Side-chain swaps in a minibinder against a GFA family protein

The binder covers a mixed surface on a GFA family protein from Myxococcia: a strand ending in a polar turn, a neighbouring patch of aromatic and aliphatic side chains, and the start of a short helix. Every structure and effect described here is predicted, and none comes from a binding measurement.

Target: MTMLSGGCLCGGIRYALHAPIEGMDHCHCSMCRKAHGAAFATYGRVARSGHQLDDDEGLLERYRSSDAVTRSFCRRCGANLLFEHAAMPDAVFVPIGSLDGDPGLRPEAHIFVGSKAVWYDLQDALPRHDAYPPGLAD

Starting binder, 67 residues: GEPRPYNPDNPEAERHDLAFLRSFLANGYVFPGATEEDKAELRRMLDAGASAAELYAFIREQYAKRQ

Predicted starting complex, target first:
């Protein structure tokens, strides 16, 4: 089994994935844009049972950004490390940019594109969806 | 630790939570172990204008019961 690893910017929080990434999408919702300071955030879905996070220094901070969503980040360096959704309690979502290397997968779609930043133009041929999971009609 | 509460001055949180749930239910996806009765109740609550807080409280409660 290929183990992937990652962590925050300062190195104080590390994680390992002992399960495959089961999908990868670019999320354009406004909360993802604000949380990451970016045009979109790229997440990979992983079984919660396969996500191992090591935080010996006690740096992980959690922010409930909505009734459904909790976002976890390093309080020392600000890096976002985890997205959790109440409707999918057996999964976690990892910001792909926090991985140490290439996960071997590629993004499959853009989701919530109705909230896309007006200053950013999509240039790829990936499917575009107004919702999640990808492939839903509005 | 306990997650910090969301900022109620973010007007998109409610809309996002409801849109997400509509999409999830339309695809037949819900929390693991959801029964057809759970799905029907969520649809009924959505159609009746229930808040995201009410809907996700129901989801958490039913998920706990199904474990």
């Amino acid at each position: 089994m290929t183990m992937l690893s990652g962590g925050c910017l300062c190195g104080g929080i590390r994680y390992a994935l002992h399960a495959p990434i089961e999908g990868m999408d670019h999320c354009h919702c406004s909360m993802c844009r604000k949380a990451h300071g970016a045009a979109f955030a790229t997440y990979g879905r992983v079984a919660r049972s396969g996500h191992q996070l090591d935080d010996d220094e006690g740096l992980l901070e959690r922010y409930r950004s909505s009734d459904a969503v909790t976002r976890s980040f390093c309080r020392r360096c600000g890096a976002n490390l985890l997205f959790e959704h109440a409707a999918m309690p057996d999964a976690v979502f990892v910001p792909i940019g926090s991985l140490d290397g290439d996960p071997g997968l590629r993004p499959e779609a853009h989701i919530f594109v109705g909230s896309k930043a007006v200053w950013y133009d999509l240039q790829d041929a990936l499917p575009r969806h107004d919702a999640y999971p990808p492939g839903l009609a509005d | 630790g306990e997650p910090r509460p969301y900022n109620p001055d973010n007007p998109e949180a409610e809309r996002h939570d409801l849109a997400f749930l509509r999409s999830f239910l339309a695809n037949g996806y819900v929390f693991p172990g959801a029964t057809e009765e759970d799905k029907a109740e969520l649809r009924r609550m959505l159609d009746a204008g229930a808040s995201a807080a009410e809907l996700y409280a129901f989801i958490r409660e039913q998920y706990a019961k199904r474990q």

Residue names such as D67 belong to the target unless marked as the binder's, and "position" always refers to the binder. The binder's N-terminal loop pairs with the backbone of R62 and R64. Its first helix runs from S30 past the D67 turn to H85, M88 and Y132, and its third helix reaches from D67 to D90. Each mutant is made from, and compared with, the best design so far.

The first swap is S to Y at position 23, where serine grazes A131 and Y132. Predicted affinity decreases sharply. The tyrosine lies along Y132 through G135, while binder F24 loses A87, so the ring may be displacing the helix.

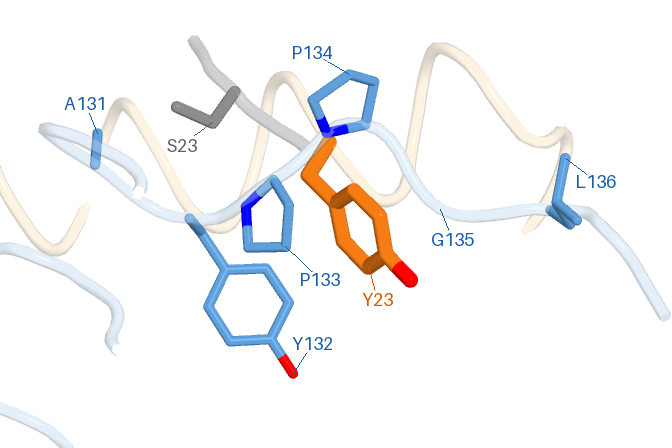
S to Y at position 23 beside A131 through L136, with the old side chain gray, the new one orange and target residues blue. In every panel, a dashed line is a polar contact in that particular model; some don't hold up in repeat predictions, and the text doesn't count them.

Next come Y to A at position 6, S to G at position 23 and Y to F at position 29. Binder Y6 pairs with the R64 backbone and covers S65 through D67, the serine brushes A131 and Y132, and binder Y29 has no steady partner. The predicted effect is strongly negative. The phenylalanine reaches M88, but alanine and glycine hardly meet the target. Both the lost loop contacts and glycine's tendency to loosen helices could contribute.

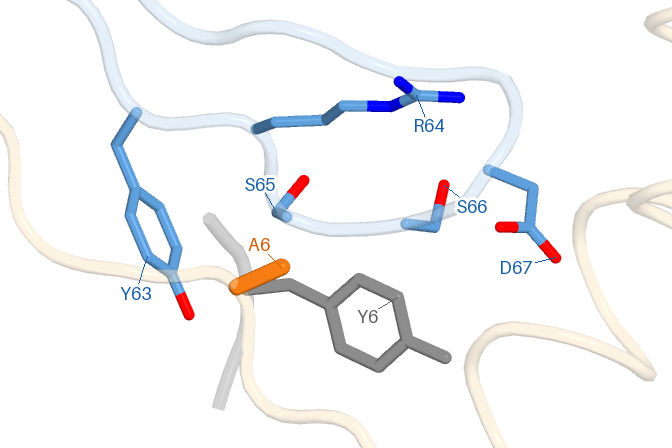
Y to A at position 6, with target Y63 through D67.

Another mutant combines Y to T at position 6, F to W at position 31 and Y to L at position 56. The old rings respectively lie along R64 through D67, skim A87 and P89, and rest on D67, A68 and H85. This is predicted to weaken binding. Tryptophan gains a backbone hydrogen bond with A87, but threonine touches only R64 and leucine misses H85, losses that probably outweigh the gain.

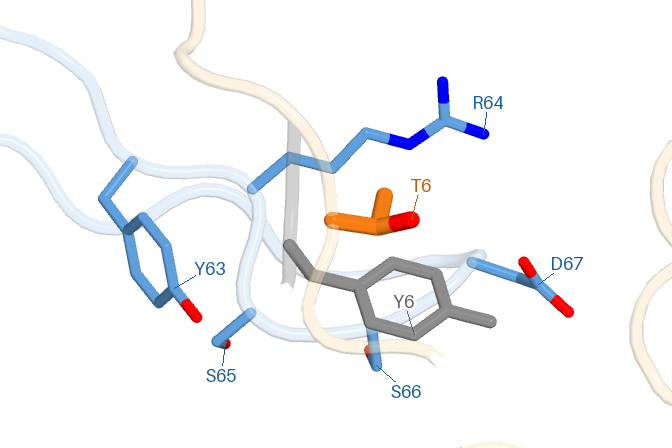
Y to T at position 6, alongside target Y63 through D67.

H to Y at position 16, Y to M at position 56 and I to L at position 59 replace a histidine on C29 and M31, the ring against H85, and an isoleucine just reaching A86 and A87. The set is predicted to be tolerated, with no clear gain, and is not kept. The new tyrosine hydrogen-bonds to S30 and S115, and leucine meets A87. Methionine retains D67, A68 and H85, apparently having the reach to stand in for a ring.

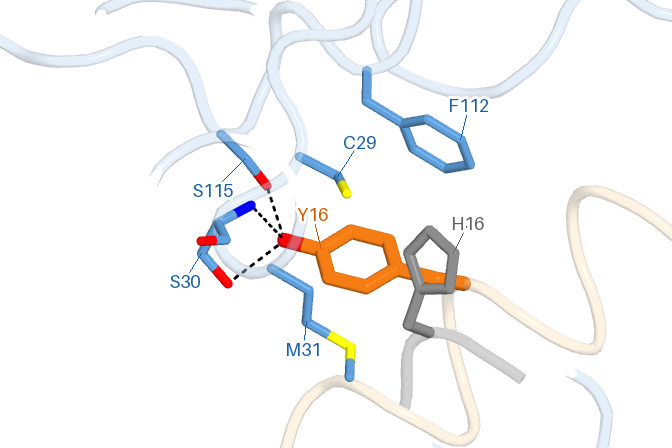
H to Y at position 16, among C29, S30, M31, F112 and S115.

N to E at position 10 comes with F to L at position 20 and Y to I at position 56. The asparagine has no steady contact, while the phenylalanine sits among M88, F112, Y132 and H85, sharing the last with the tyrosine. Predicted affinity decreases. Glutamate forms a salt bridge with K34, but leucine loses M88 and isoleucine loses H85, suggesting that the central patch is less well filled.

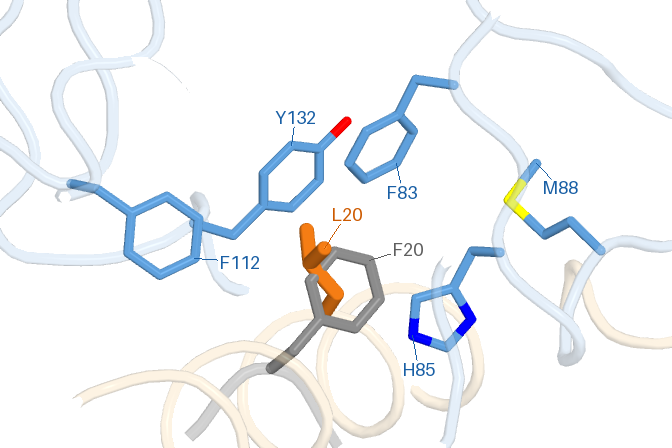
F to L at position 20, facing F83, H85, M88, F112 and Y132.

F to L at position 31 changes a loop residue lightly touching A87 and P89. Predicted affinity is essentially unchanged. Leucine settles on A87 as binder F24 leaves it, perhaps an even trade.

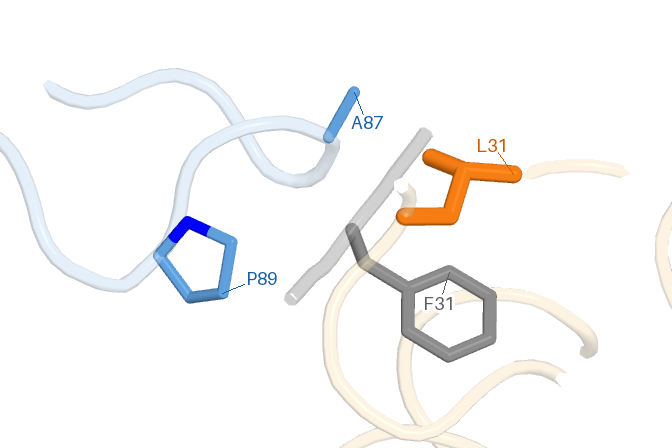
F to L at position 31, near A87 and P89.

The next swaps are E to H at position 12, F to I at position 31 and P to R at position 32. The glutamate hydrogen-bonds to S30, the phenylalanine skims A87 and P89, and the proline rests on P89 and D90. Together they are predicted to be damaging. Histidine keeps the S30 bond, isoleucine meets A87, and arginine forms a salt bridge with D90, which loses its hydrogen bond to binder Y63. Competition for D90, or a looser loop without proline, may be responsible.

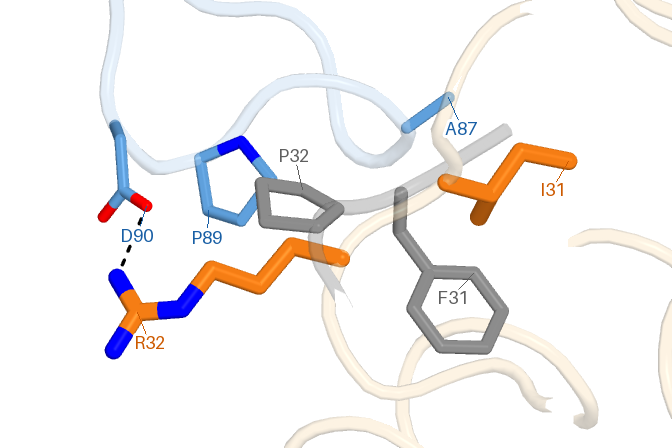
P to R at position 32 and F to I at position 31, with A87, P89 and D90.

F to V at position 24 shortens a side chain lying on A87, M88 and Y132. The predicted effect is neutral. Valine keeps Y132 and finds A137, and binder S23 closes on Y132, so a ring seems dispensable here.

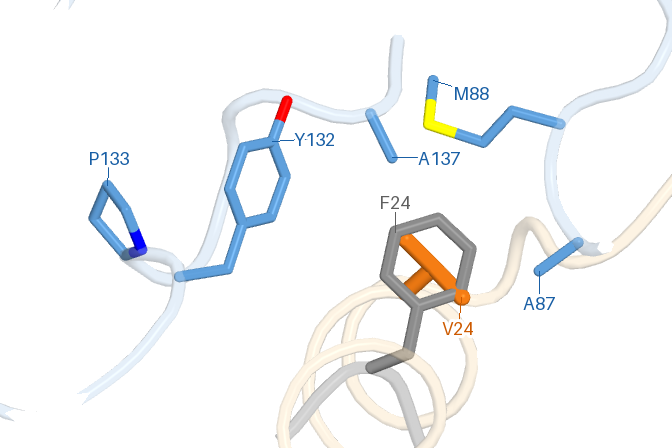
F to V at position 24, among A87, M88, Y132, P133 and A137.

S to D at position 23, Y to F at position 29 and Y to V at position 56 alter the serine near Y132, an unengaged tyrosine, and the ring on D67, A68 and H85. The mutant is predicted to weaken binding. Aspartate bonds to the Y132 backbone and phenylalanine touches M88 and A137, but valine misses H85, and binder R60 loses its bond to the D67 backbone. Both losses also accompany leucine and isoleucine at position 56, which casts suspicion on this site without isolating it.

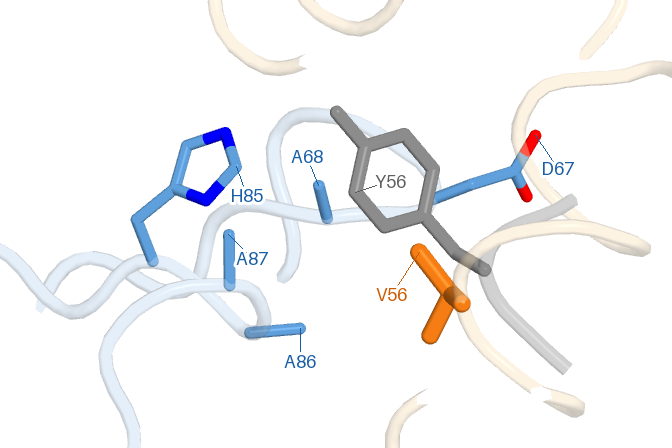
Y to V at position 56, with D67, A68 and H85 through A87.

With I to W at position 59, a large ring replaces a side chain at the fringe of A86 and A87. The predicted effect is negative. Tryptophan contacts both alanines and hydrogen-bonds to the A86 backbone, so the contacts do not explain the result.

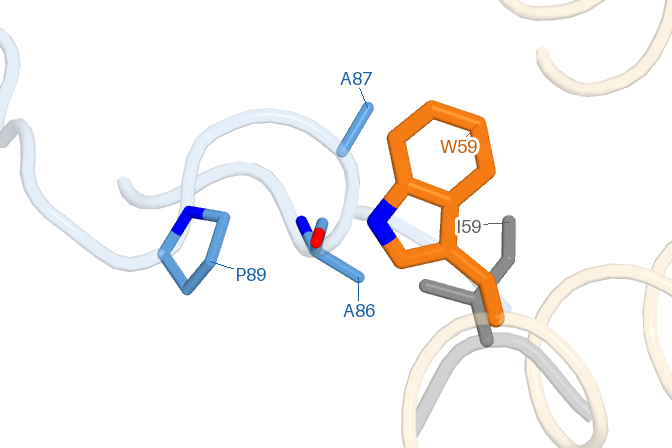
I to W at position 59, beside A86, A87 and P89.

L to M at position 18, still on the starting design, changes a first-helix residue with no steady target contact. Predicted affinity increases, and this becomes the best design so far. Methionine has no steady contact either. Elsewhere, binder F24 gains H85 and binder Y29 bonds to the A87 backbone, while positions 20 and 52 lose M88 and D67 respectively. The effect is presumably indirect, perhaps through how the helix sits.

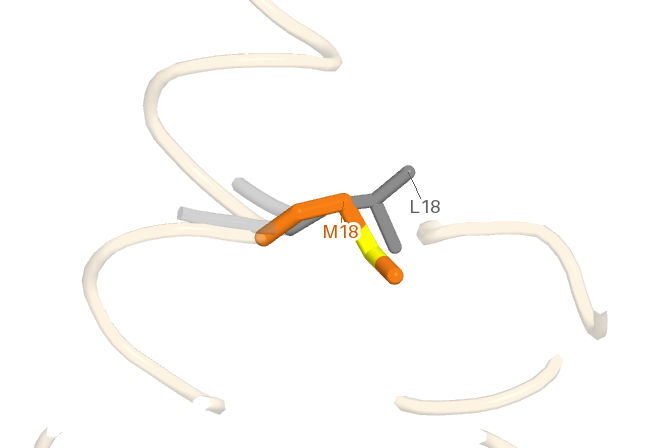
L to M at position 18, with no target residue close enough to draw.

With that methionine carried forward, Y to K at position 56 puts a charge where the ring meets D67, A68 and H85. This is predicted to be severely damaging. The binder can no longer be placed reliably on the target. Although D67 is acidic, the site probably needs nonpolar packing, and partly burying lysine's charge would be costly.

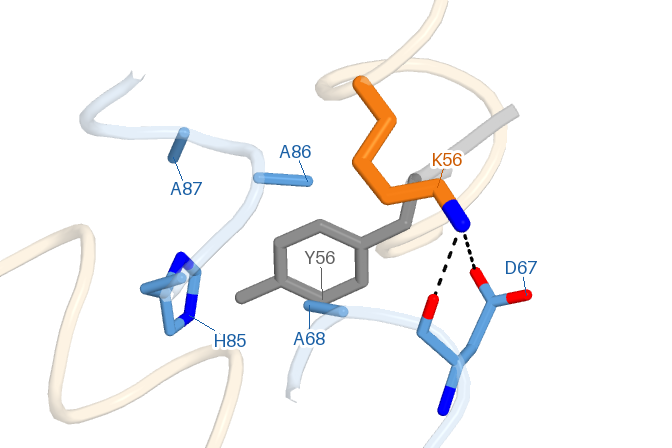
Y to K at position 56, with D67, A68 and H85 through A87.

F to Y at position 20 is joined by N to L at position 27 and Y to N at position 63. The phenylalanine touches H85, F112 and Y132, position 27 has no steady partner, and binder Y63 rests on P89 and bonds to D90. Predicted affinity decreases greatly. The new tyrosine keeps the same neighbours, leucine reaches P134 and G135, and the new asparagine bonds to the A86 backbone instead of D90. A buried hydroxyl at position 20 and the lost D90 bond are both plausible causes.

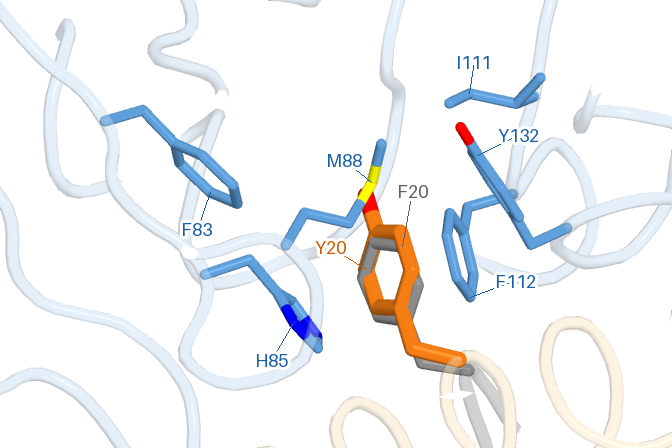
F to Y at position 20, among F83, H85, M88, I111, F112 and Y132.

Then come Y to I at position 6, D to K at position 17 and N to W at position 27. In the current model the tyrosine only brushes target Y63 and the asparagine is unengaged, whereas the aspartate hydrogen-bonds to S66 and the backbone of D67 and A68. The predicted effect is strongly negative, and no dependable bound arrangement emerges. Lysine's side chain cannot accept hydrogen bonds from the turn as aspartate can, a likely cause, though the other swaps may contribute.

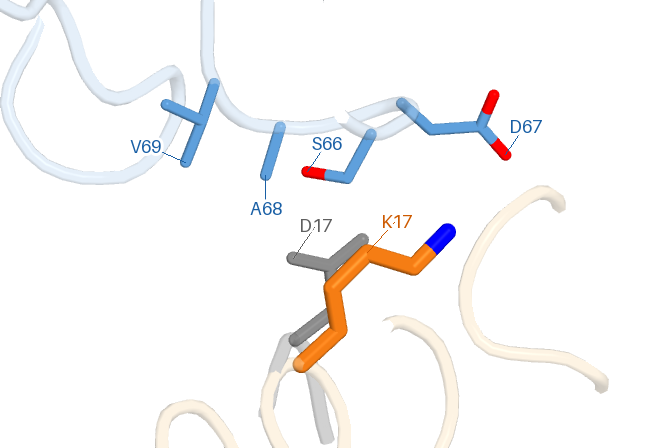
D to K at position 17, beside S66 through V69.

H to E at position 16 replaces a histidine now lying on C29, M31 and F112. Predicted affinity stays about level, and the swap is not kept. Glutamate hydrogen-bonds to S30 and S115, but binder E12 exchanges its S30 bond for a salt bridge with R33, and binder Y29 loses its A87 bond. Gains and losses may cancel.

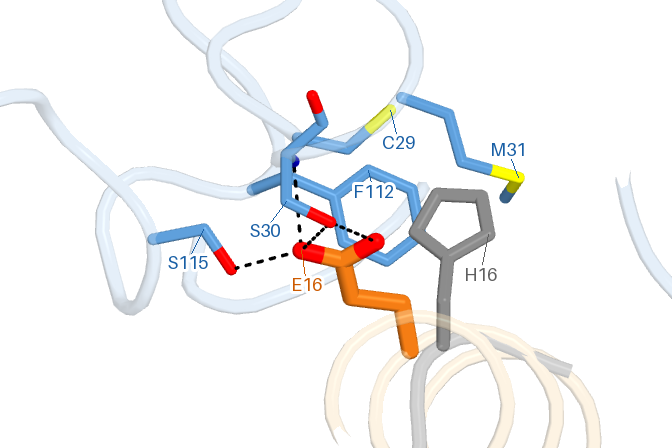
H to E at position 16, among C29, S30, M31, F112 and S115.

H to E at position 16 returns alongside V to Y at position 30, where valine grazes A87, and Y to F at position 56, on D67, A68 and H85. The combination is predicted to strengthen binding and is kept. Glutamate again bonds to S30 and S115, the new tyrosine has no steady contact, and phenylalanine retains the old ring's partners. Positions 20 and 52 regain M88 and D67. Shedding a hydroxyl may suit position 56, but no single swap can take the credit.

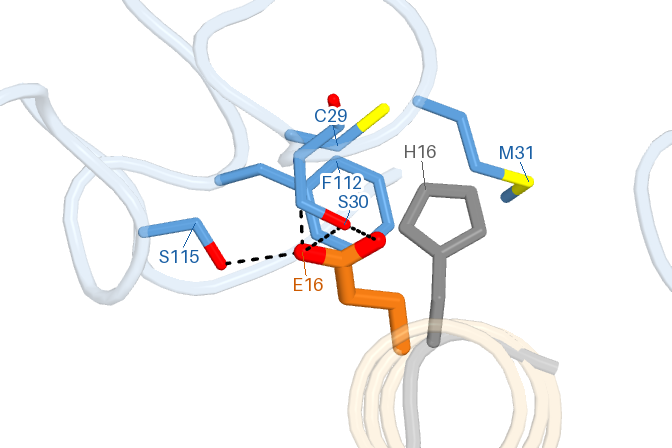
H to E at position 16 in the combined mutant, with C29, S30, M31, F112 and S115.

This is the best design overall, with a large increase in predicted affinity over the start and a confidently modelled interface. It carries H to E at position 16, L to M at position 18, V to Y at position 30 and Y to F at position 56.

Final binder: GEPRPYNPDNPEAEREDMAFLRSFLANGYYFPGATEEDKAELRRMLDAGASAAELFAFIREQYAKRQ

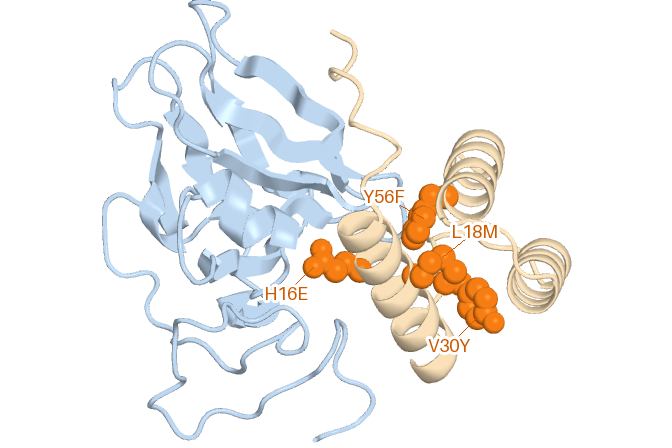
The final complex, with the target pale blue, the binder pale orange and side chains that differ from the start as orange spheres.

The predictions favor a binder that holds both the D67 turn and the patch around H85. Along the strand and turn, that means backbone pairing from positions 4 and 6, tyrosine at position 6 and aspartate at position 17. The patch favors phenylalanine at position 20 and an uncharged side chain at position 56 that reaches H85: phenylalanine, tyrosine or possibly methionine. Proline at position 32 and tyrosine at position 63 suit P89 and D90. Position 16 accepts several hydrogen-bonding side chains, positions 24 and 31 tolerate smaller nonpolar ones, and methionine is favored at position 18, away from the interface.

Single swaps argue against tyrosine at position 23, lysine at position 56 and tryptophan at position 59. Less certainly, combined swaps argue against branched aliphatic residues at position 56, reversing the charge at position 17, and replacing the residues at positions 6, 20, 32 and 63. New contacts around the rim are not predicted to make up for losses at the turn or the central patch.